The target is a DUF1330 domain-containing protein from unclassified Gammaproteobacteria.

Target sequence: MSVYLVSVCEITNMNDNLKSYAQQSAELITKYGGSYVVRGPAIEVLEGLELNNKSLIIAEFPDVVSIKEFLEGDDYQAIRHLRDGTGIYDIGIFNGAQQG

Starting binder sequence: GPDLSGLTPADREQGITLSEVMIRMLEDPDATAEEVALLFANIALAAESPAIMDFFADQYQAVKEDPDIPKDRLARPVEDFLRRLQQ

Predicted complex (target, then binder):
């Protein structure tokens, strides 16, 4: 039933806009029923190159509708630009496993 | 240094983990200045506490401004930060 908003981020320019984005997006994620379950770089990269120098951010939501309301909401849309030029972001929505 | 008196236990634990990851990078003789700066930036993004985010963002800025800074000099403030988090 849970769904996951998954971001793999390579931050190349940590600036004041990105700090503001991080704070405001965290508040909005909570507002739309999400909570972080993973947030940070790998403790250790065991294999492959794709996780090098990147952060994995996973927020758990109750359903896809909640994620879509967050992403499409006027409040998120108003702050999304704050992360422009700060890095490369690969973002997707994933189903949770049925056990949990 | 930064004011750590207001950290929740969860933020303190996160700060410890992030500091340990960073120290491992700084101890790697093959790590480049670019890799060090990238990890500081990505750790800063991940920090849930503004105080922890600001600390790591400041370290990012230090490497960006002086790419030749020796890694042991970068390690000292991170080790001091870790010590303060562990009390």
């Amino acid at each position: 039933m849970s769904v996951y908003l998954v971001s793999v981020c390579e931050i190349t320019n940590m600036n004041d806009n990105l700090k503001s984005y991080a704070q405001q997006s965290a508040e909005l994620i909570t507002k739309y029923g999400g909570s972080y379950v993973v947030r940070g770089p790998a403790i250790e990269v065991l294999e492959g190159l794709e996780l090098n120098n990147k952060s994995l951010i996973i927020a758990e939501f109750p359903d896809v509708v909640s994620i879509k309301e967050f992403l499409e909401g006027d409040d998120y849309q108003a702050i999304r630009h704050l992360r422009d030029g700060t890095g490369i972001y690969d973002i997707g929505i994933f189903n949770g496993a049925q056990q949990g | 240094g930064p004011d750590l008196s207001g950290l929740t236990p969860a933020d303190r634990e996160q700060g410890i983990t992030l500091s340990e990851v960073m120290i491992r990078m700084l101890e790697d003789p093959d790590a480049t200045a670019e890799e060090v700066a990238l990890l500081f930036a990505n750790i800063a993004l991940a920090a849930e506490s503004p105080a922890i985010m600001d600390f790591f963002a400041d370290q990012y800025q230090a490497v960006k401004e002086d790419p030749d800074i020796p890694k042991d000099r970068l390690a000292r403030p991170v080790e001091d930060f870790l010590r303060r988090l562990q009390q």

All structures and effects on binding described here are computed predictions, not measurements.

## Design 1: Met53→Glu

Problem: Met53, in the binder's third helix, rests against target Lys19 and Gln23. What does a swap to glutamate do?

Solution: It is predicted to destabilize the complex, so the starting binder remains the reference, the best design so far. Glu53 cannot be placed reliably, but the result suggests that nonpolar packing matters more here than a possible charge pair with the lysine.

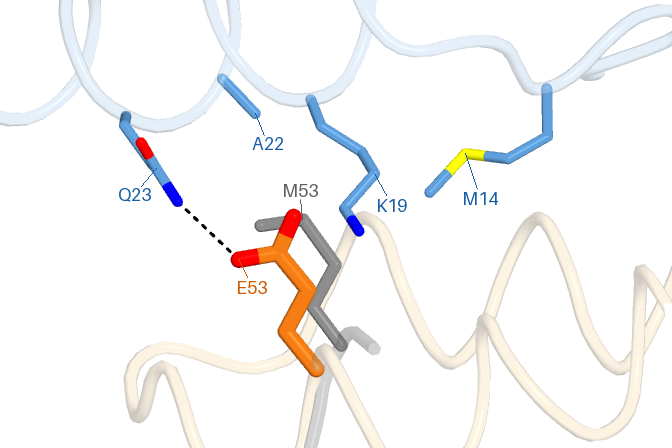
Met53→Glu, with the old side chain in gray, the new one in orange, and target Met14, Lys19, Ala22 and Gln23 in blue. Dashes in these pictures mark polar contacts in a single prediction; the text goes by what most predictions agree on, which may be fewer bonds.

## Design 2: Leu45→Phe

Problem: Leu45, in the binder's second helix, sits among target Cys9, Ile11, Leu18 and Ile57. How does phenylalanine compare?

Solution: The swap is predicted to stabilize the complex greatly and is carried forward. Phe45 keeps those neighbours and also reaches target Tyr21, Ala22 and Tyr89, probably filling this hydrophobic pocket more completely.

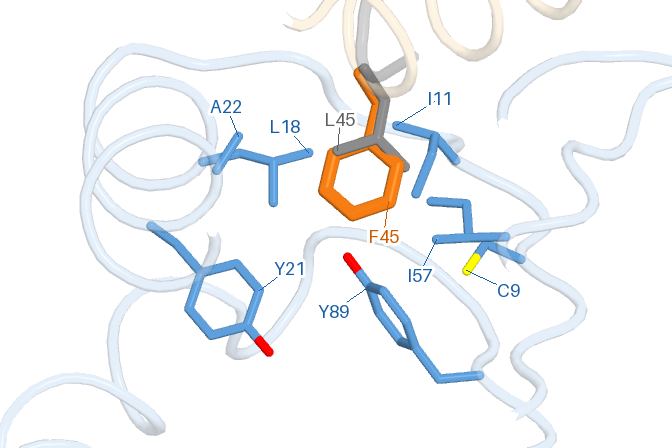
Leu45→Phe among target Cys9, Ile11, Leu18, Tyr21, Ala22, Ile57 and Tyr89.

## Design 3: Ala37→Met

Problem: Binder Ala37, in helix 2, has no lasting contact with the target. What follows from lengthening it to methionine?

Solution: Predicted stability is essentially unchanged, and the reference stands. Met37 finds no steady partner either, probably because it lies too far from the target.

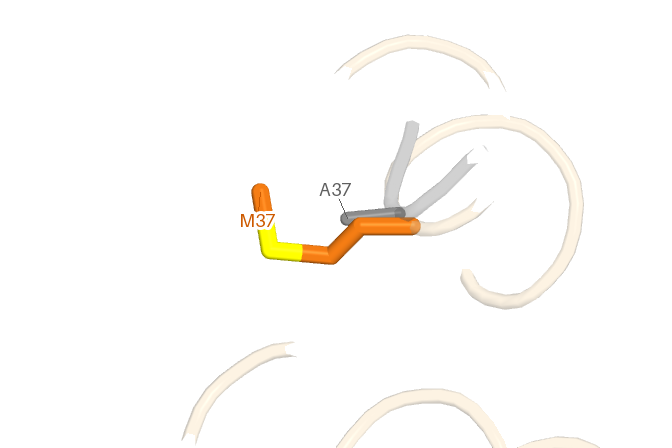
Ala37→Met, with no target residue near enough to draw.

## Design 4: Gln14→Glu

Problem: Gln14, in the binder's first helix, grazes target Arg39. What does a negative charge do here?

Solution: The modelled complex is about as stable as before, so glutamine stays. Glu14 makes no persistent target contact: an opposite charge nearby does not guarantee a salt bridge.

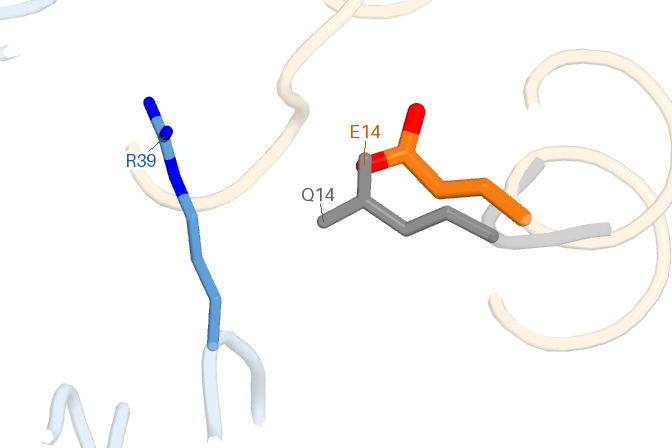
Gln14→Glu near target Arg39.

## Design 5: Arg24→Trp

Problem: Binder Arg24, in helix 1, hydrogen-bonds to the backbone of target Ile43 and forms a salt bridge with target Glu44. How does tryptophan fare?

Solution: Destabilization is predicted, and arginine is retained. Trp24 only brushes those residues, so the likely cost is the loss of arginine's polar bonds with little packing in return.

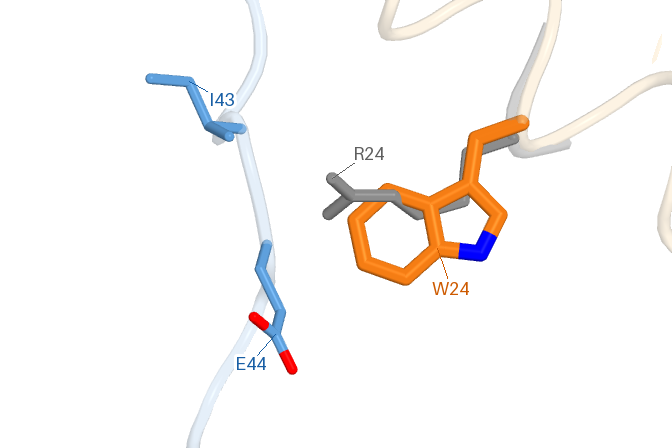
Arg24→Trp beside target Ile43 and Glu44.

## Design 6: Ala44→Ser

Problem: In helix 2, binder Ala44 touches target Met14. Does adding a hydroxyl matter?

Solution: The swap is predicted to be neutral and is set aside. Ser44 still touches the methionine, apparently being small enough to fit much as alanine does.

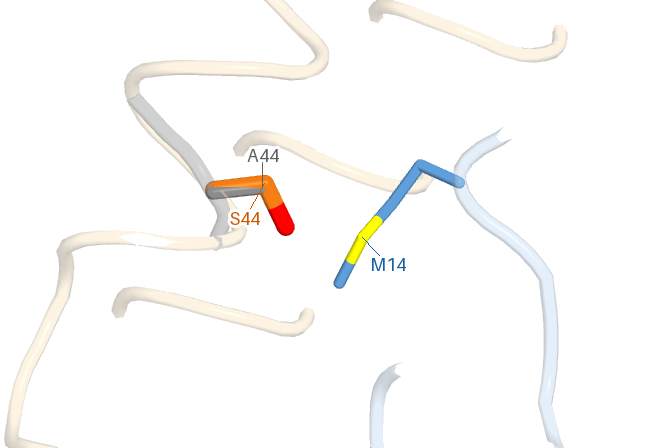
Ala44→Ser next to target Met14.

## Design 7: Ile43→Glu

Problem: Binder Ile43, in helix 2, lies against target Pro41. What happens when it becomes glutamate?

Solution: Computed stability hardly moves, and isoleucine stays. Glu43 still meets the proline, perhaps using the nonpolar stem of its side chain.

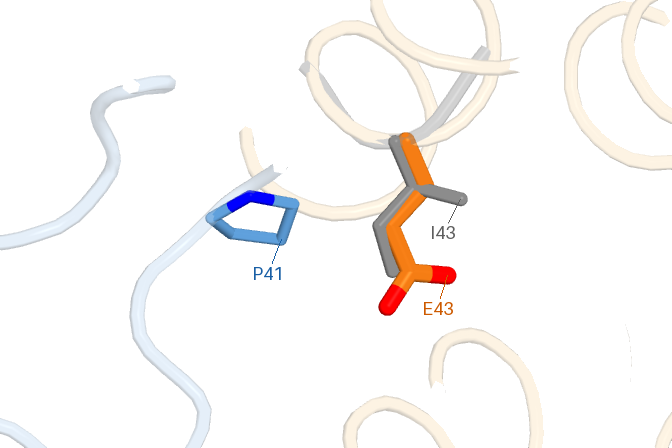
Binder Ile43→Glu beside target Pro41.

## Design 8: Asn42→Tyr

Problem: Binder Asn42, in helix 2, hydrogen-bonds to the target backbone at Ile11, Asn53 and Ser55 and leans on target Lys54. What is the effect of tyrosine?

Solution: It is predicted to destabilize the complex severely, leaving the reference in place. No dependable binding arrangement emerges, so the new contacts are unknown. A bulky ring probably cannot fit where the compact amide sits or reproduce its hydrogen bonds.

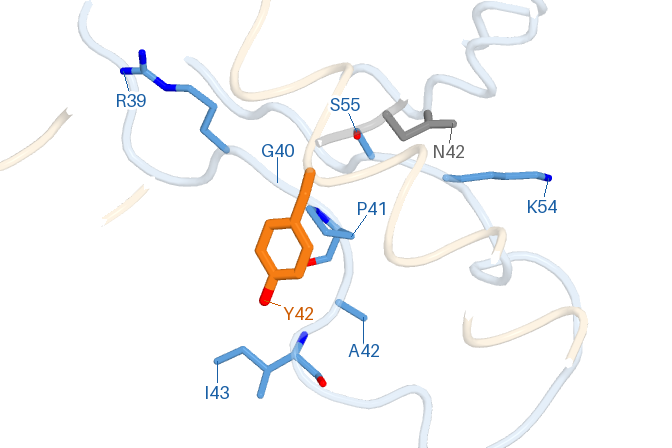
Asn42→Tyr overlaid on the reference pose, with target Arg39 through Ile43, Lys54 and Ser55.

## Design 9: Tyr60→His

Problem: Binder Tyr60, in helix 3, hydrogen-bonds to the backbone of target Thr12 and covers target Asn13 and Met14. How does histidine compare?

Solution: Histidine is predicted to stabilize the complex, and this design becomes the reference. His60 touches target Met14 and bonds to its backbone instead, while binder Phe45 also gains contact with that methionine. The smaller ring may let this target loop settle more snugly.

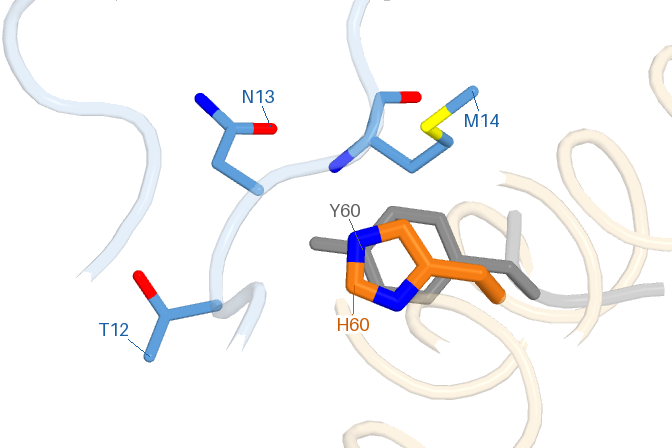
Tyr60→His with target Thr12, Asn13 and Met14.

## Design 10: Leu18→Lys

Problem: Binder Leu18, in helix 1, rests on target Pro41. What does lysine change?

Solution: Little changes in predicted stability, so leucine is kept. Lys18 preserves the proline contact and adds a hydrogen bond to the backbone of target Arg39, which may merely offset the cost of partly burying a charge.

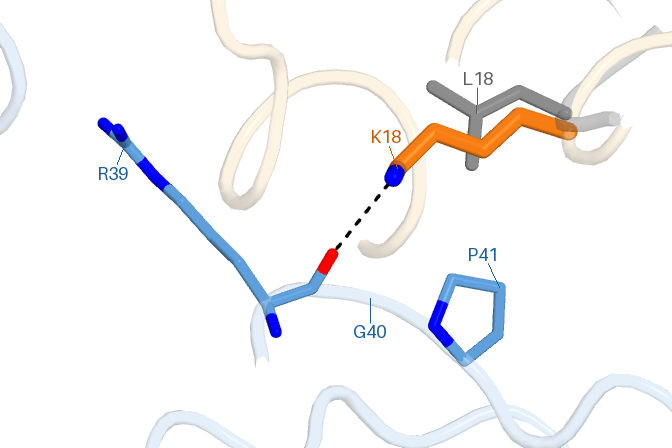
Binder Leu18→Lys near target Arg39, Gly40 and Pro41.

## Design 11: Phe45→Tyr

Problem: Binder Phe45 now contacts target Cys9, Ile11, Met14, Leu18, Tyr21, Ala22, Ile57 and Tyr89. What does a hydroxyl on its ring do?

Solution: It is predicted neither to stabilize nor to destabilize the complex, and phenylalanine remains. Tyr45 loses target Tyr21 and Tyr89 but keeps the rest, suggesting that a ring in the heart of the pocket is what counts.

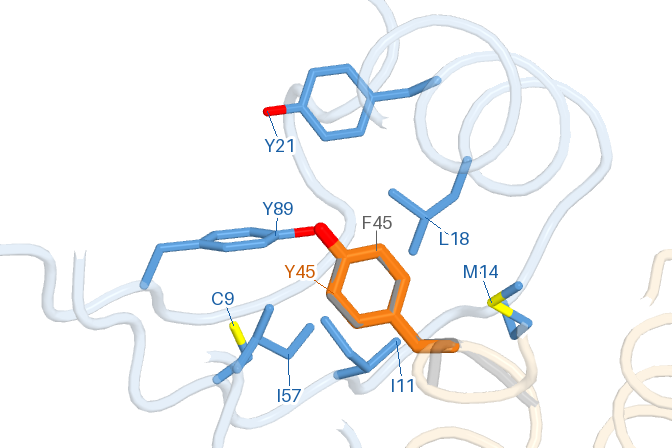
Phe45→Tyr among target Cys9, Ile11, Met14, Leu18, Tyr21, Ile57 and Tyr89.

## Design 12: Ala46→Gly

Problem: Binder Ala46, late in helix 2, touches target Arg39 and Gly40, and its backbone hydrogen-bonds to that arginine. What comes of removing its methyl group?

Solution: The prediction is a more stable complex, and Gly46 joins the reference. It only skims target Arg39, Gly40 and Ser55, so the contacts do not explain the gain. Glycine may allow a closer approach or a more relaxed backbone.

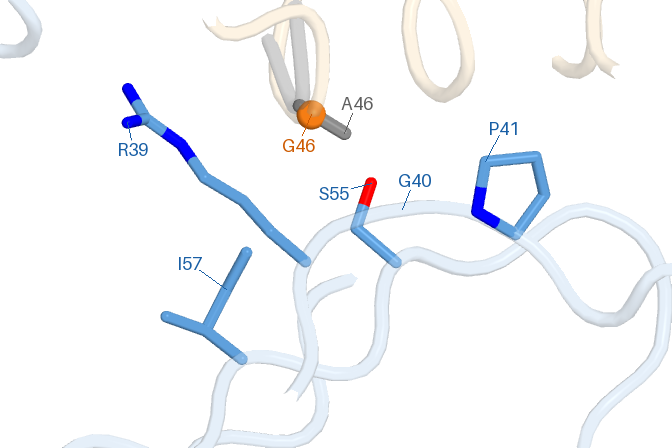
Ala46→Gly with target Arg39, Gly40, Pro41, Ser55 and Ile57.

## Design 13: Leu18→Lys with Gly46

Problem: Binder Leu18 still rests on target Pro41. How does lysine fare now that the reference carries Gly46?

Solution: This time the swap is predicted to destabilize the complex sharply, and leucine stays. The model gives no trustworthy pose to explain why. Only binder position 46 differs from design 10, so tolerance for lysine appears to depend on that residue.

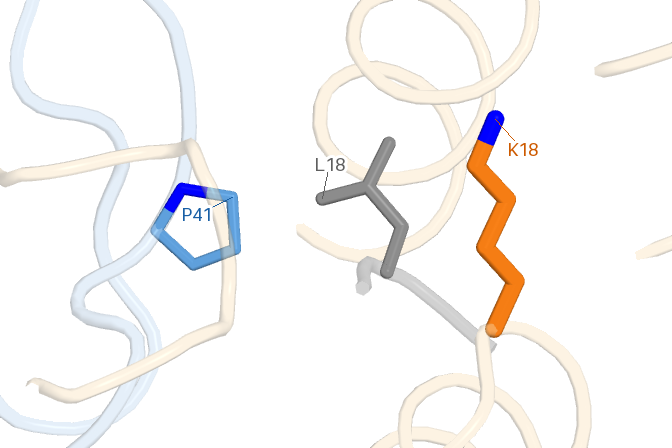
Binder Leu18→Lys overlaid on the reference pose, beside target Pro41.

## Design 14: Gln61→Trp

Problem: Binder Gln61, in helix 3, hydrogen-bonds to target Asn13 and the backbone of target Met14. What does tryptophan do?

Solution: Modelled stability stays level, and the reference is unchanged. Trp61 keeps the backbone bond and lies across target Asn13, Met14 and Asn15. The added packing may roughly balance the lost bond to the asparagine.

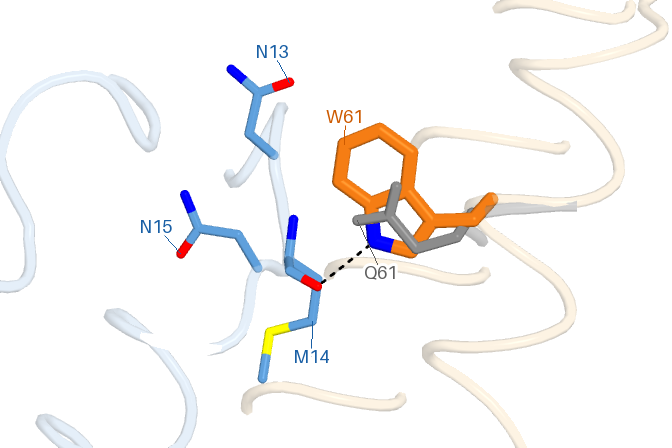
Gln61→Trp with target Asn13, Met14 and Asn15.

## Design 15: Gln14→Tyr

Problem: In the current reference, binder Gln14 hydrogen-bonds to the backbone of target Arg39. What results from a swap to tyrosine?

Solution: Tyrosine is predicted to stabilize the complex and is carried forward. Tyr14 gives up the hydrogen bond and settles against target Gly40. Glycine leaves the backbone exposed, which plausibly suits a flat ring better than glutamine or glutamate.

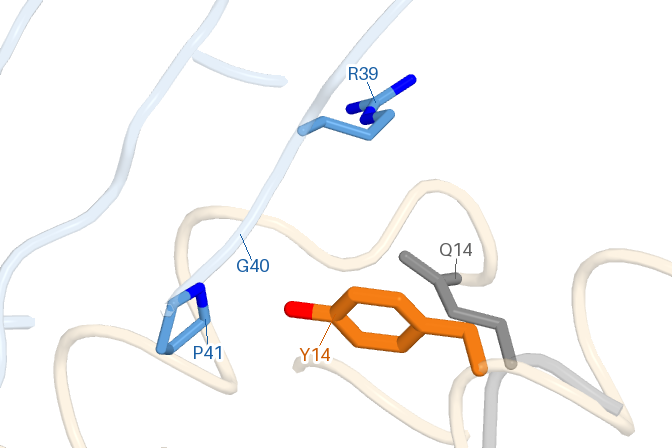
Gln14→Tyr near target Arg39, Gly40 and Pro41.

## Design 16: Phe45→Asp

Problem: Binder Phe45 is currently surrounded by target Cys9, Ile11, Met14, Leu18 and Ile57. How does aspartate compare?

Solution: A less stable complex is predicted, so phenylalanine is retained. Asp45 hydrogen-bonds to target Ser55 but keeps only Ile11 of its former neighbours, and binder Asn42 loses its backbone bond to that serine. A short, charged group probably leaves the hydrophobic pocket underfilled.

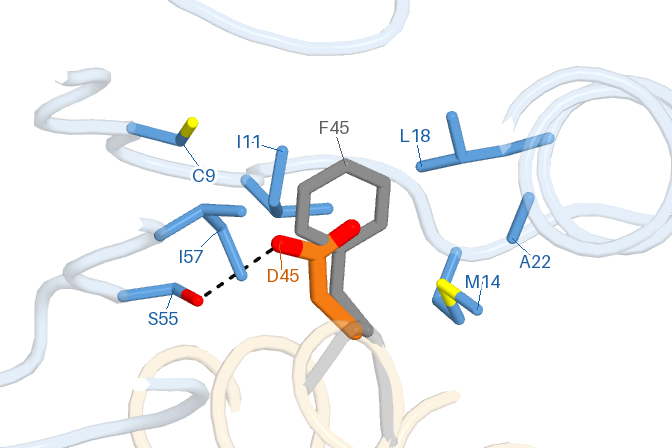
Phe45→Asp among target Cys9, Ile11, Met14, Leu18, Ala22, Ser55 and Ile57.

## Design 17: His60→Tyr

Problem: Binder His60 touches target Met14 and bonds to its backbone. What does tyrosine do here, with binder Tyr14 and Gly46 present?

Solution: It is predicted to destabilize the complex strongly, and histidine stays. Tyr60 again bonds to the backbone of target Thr12, while binder Phe45 loses target Met14 and binder Gln61 loses its bond to target Asn13. As design 9 suggests, the larger ring seems to disturb the fit around this loop.

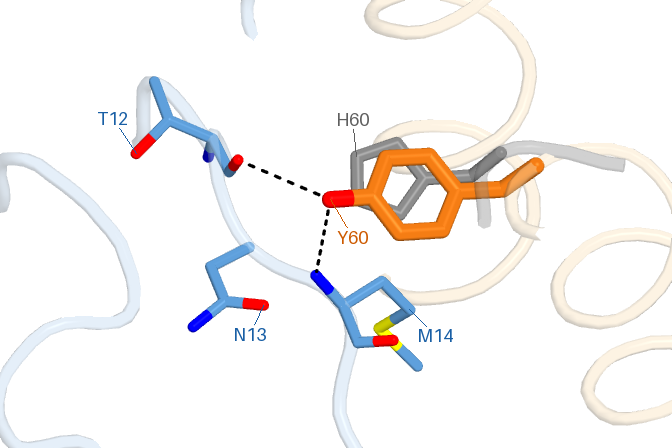
His60→Tyr with target Thr12, Asn13 and Met14.

## What the target wants from a binder

The best overall is design 15, which carries Gln14→Tyr, Leu45→Phe, Ala46→Gly and Tyr60→His. Its interface is modelled with confidence, and the complex is predicted to be far more stable than the starting one.

Final binder sequence: GPDLSGLTPADREYGITLSEVMIRMLEDPDATAEEVALLFANIAFGAESPAIMDFFADQHQAVKEDPDIPKDRLARPVEDFLRRLQQ

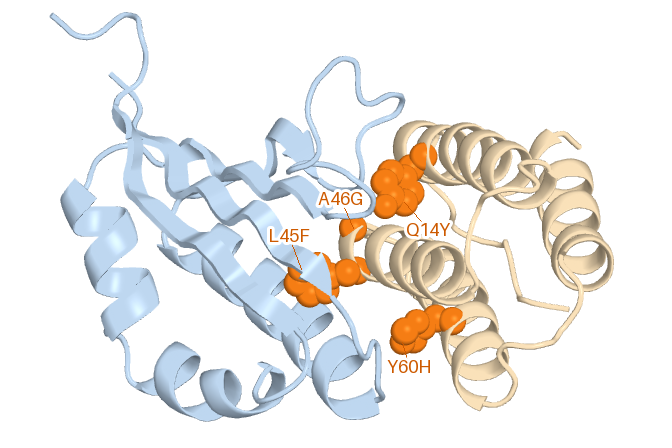
The whole final complex, with the target in pale blue, the binder in pale orange and the side chains that differ from the start as orange spheres.

The predictions favor an aromatic ring at binder position 45, in the pocket lined by target Cys9, Ile11, Met14, Leu18 and Ile57. Beside it, they favor binder Asn42 for its bonds to the target backbone, and glycine over alanine at 46. In helix 3, they prefer His60 against the target's Met14 loop and a nonpolar Met53 near target Lys19. In helix 1, they prefer Tyr14 over target Gly40, Leu18 on target Pro41, and arginine over tryptophan at 24.

They disfavor acidic residues at binder positions 45 and 53, tyrosine at 42 or 60, and lysine at 18 once Gly46 is present. The swaps tried at binder positions 37, 43, 44 and 61 make little predicted difference, though a swap tolerated in one design may behave differently in another.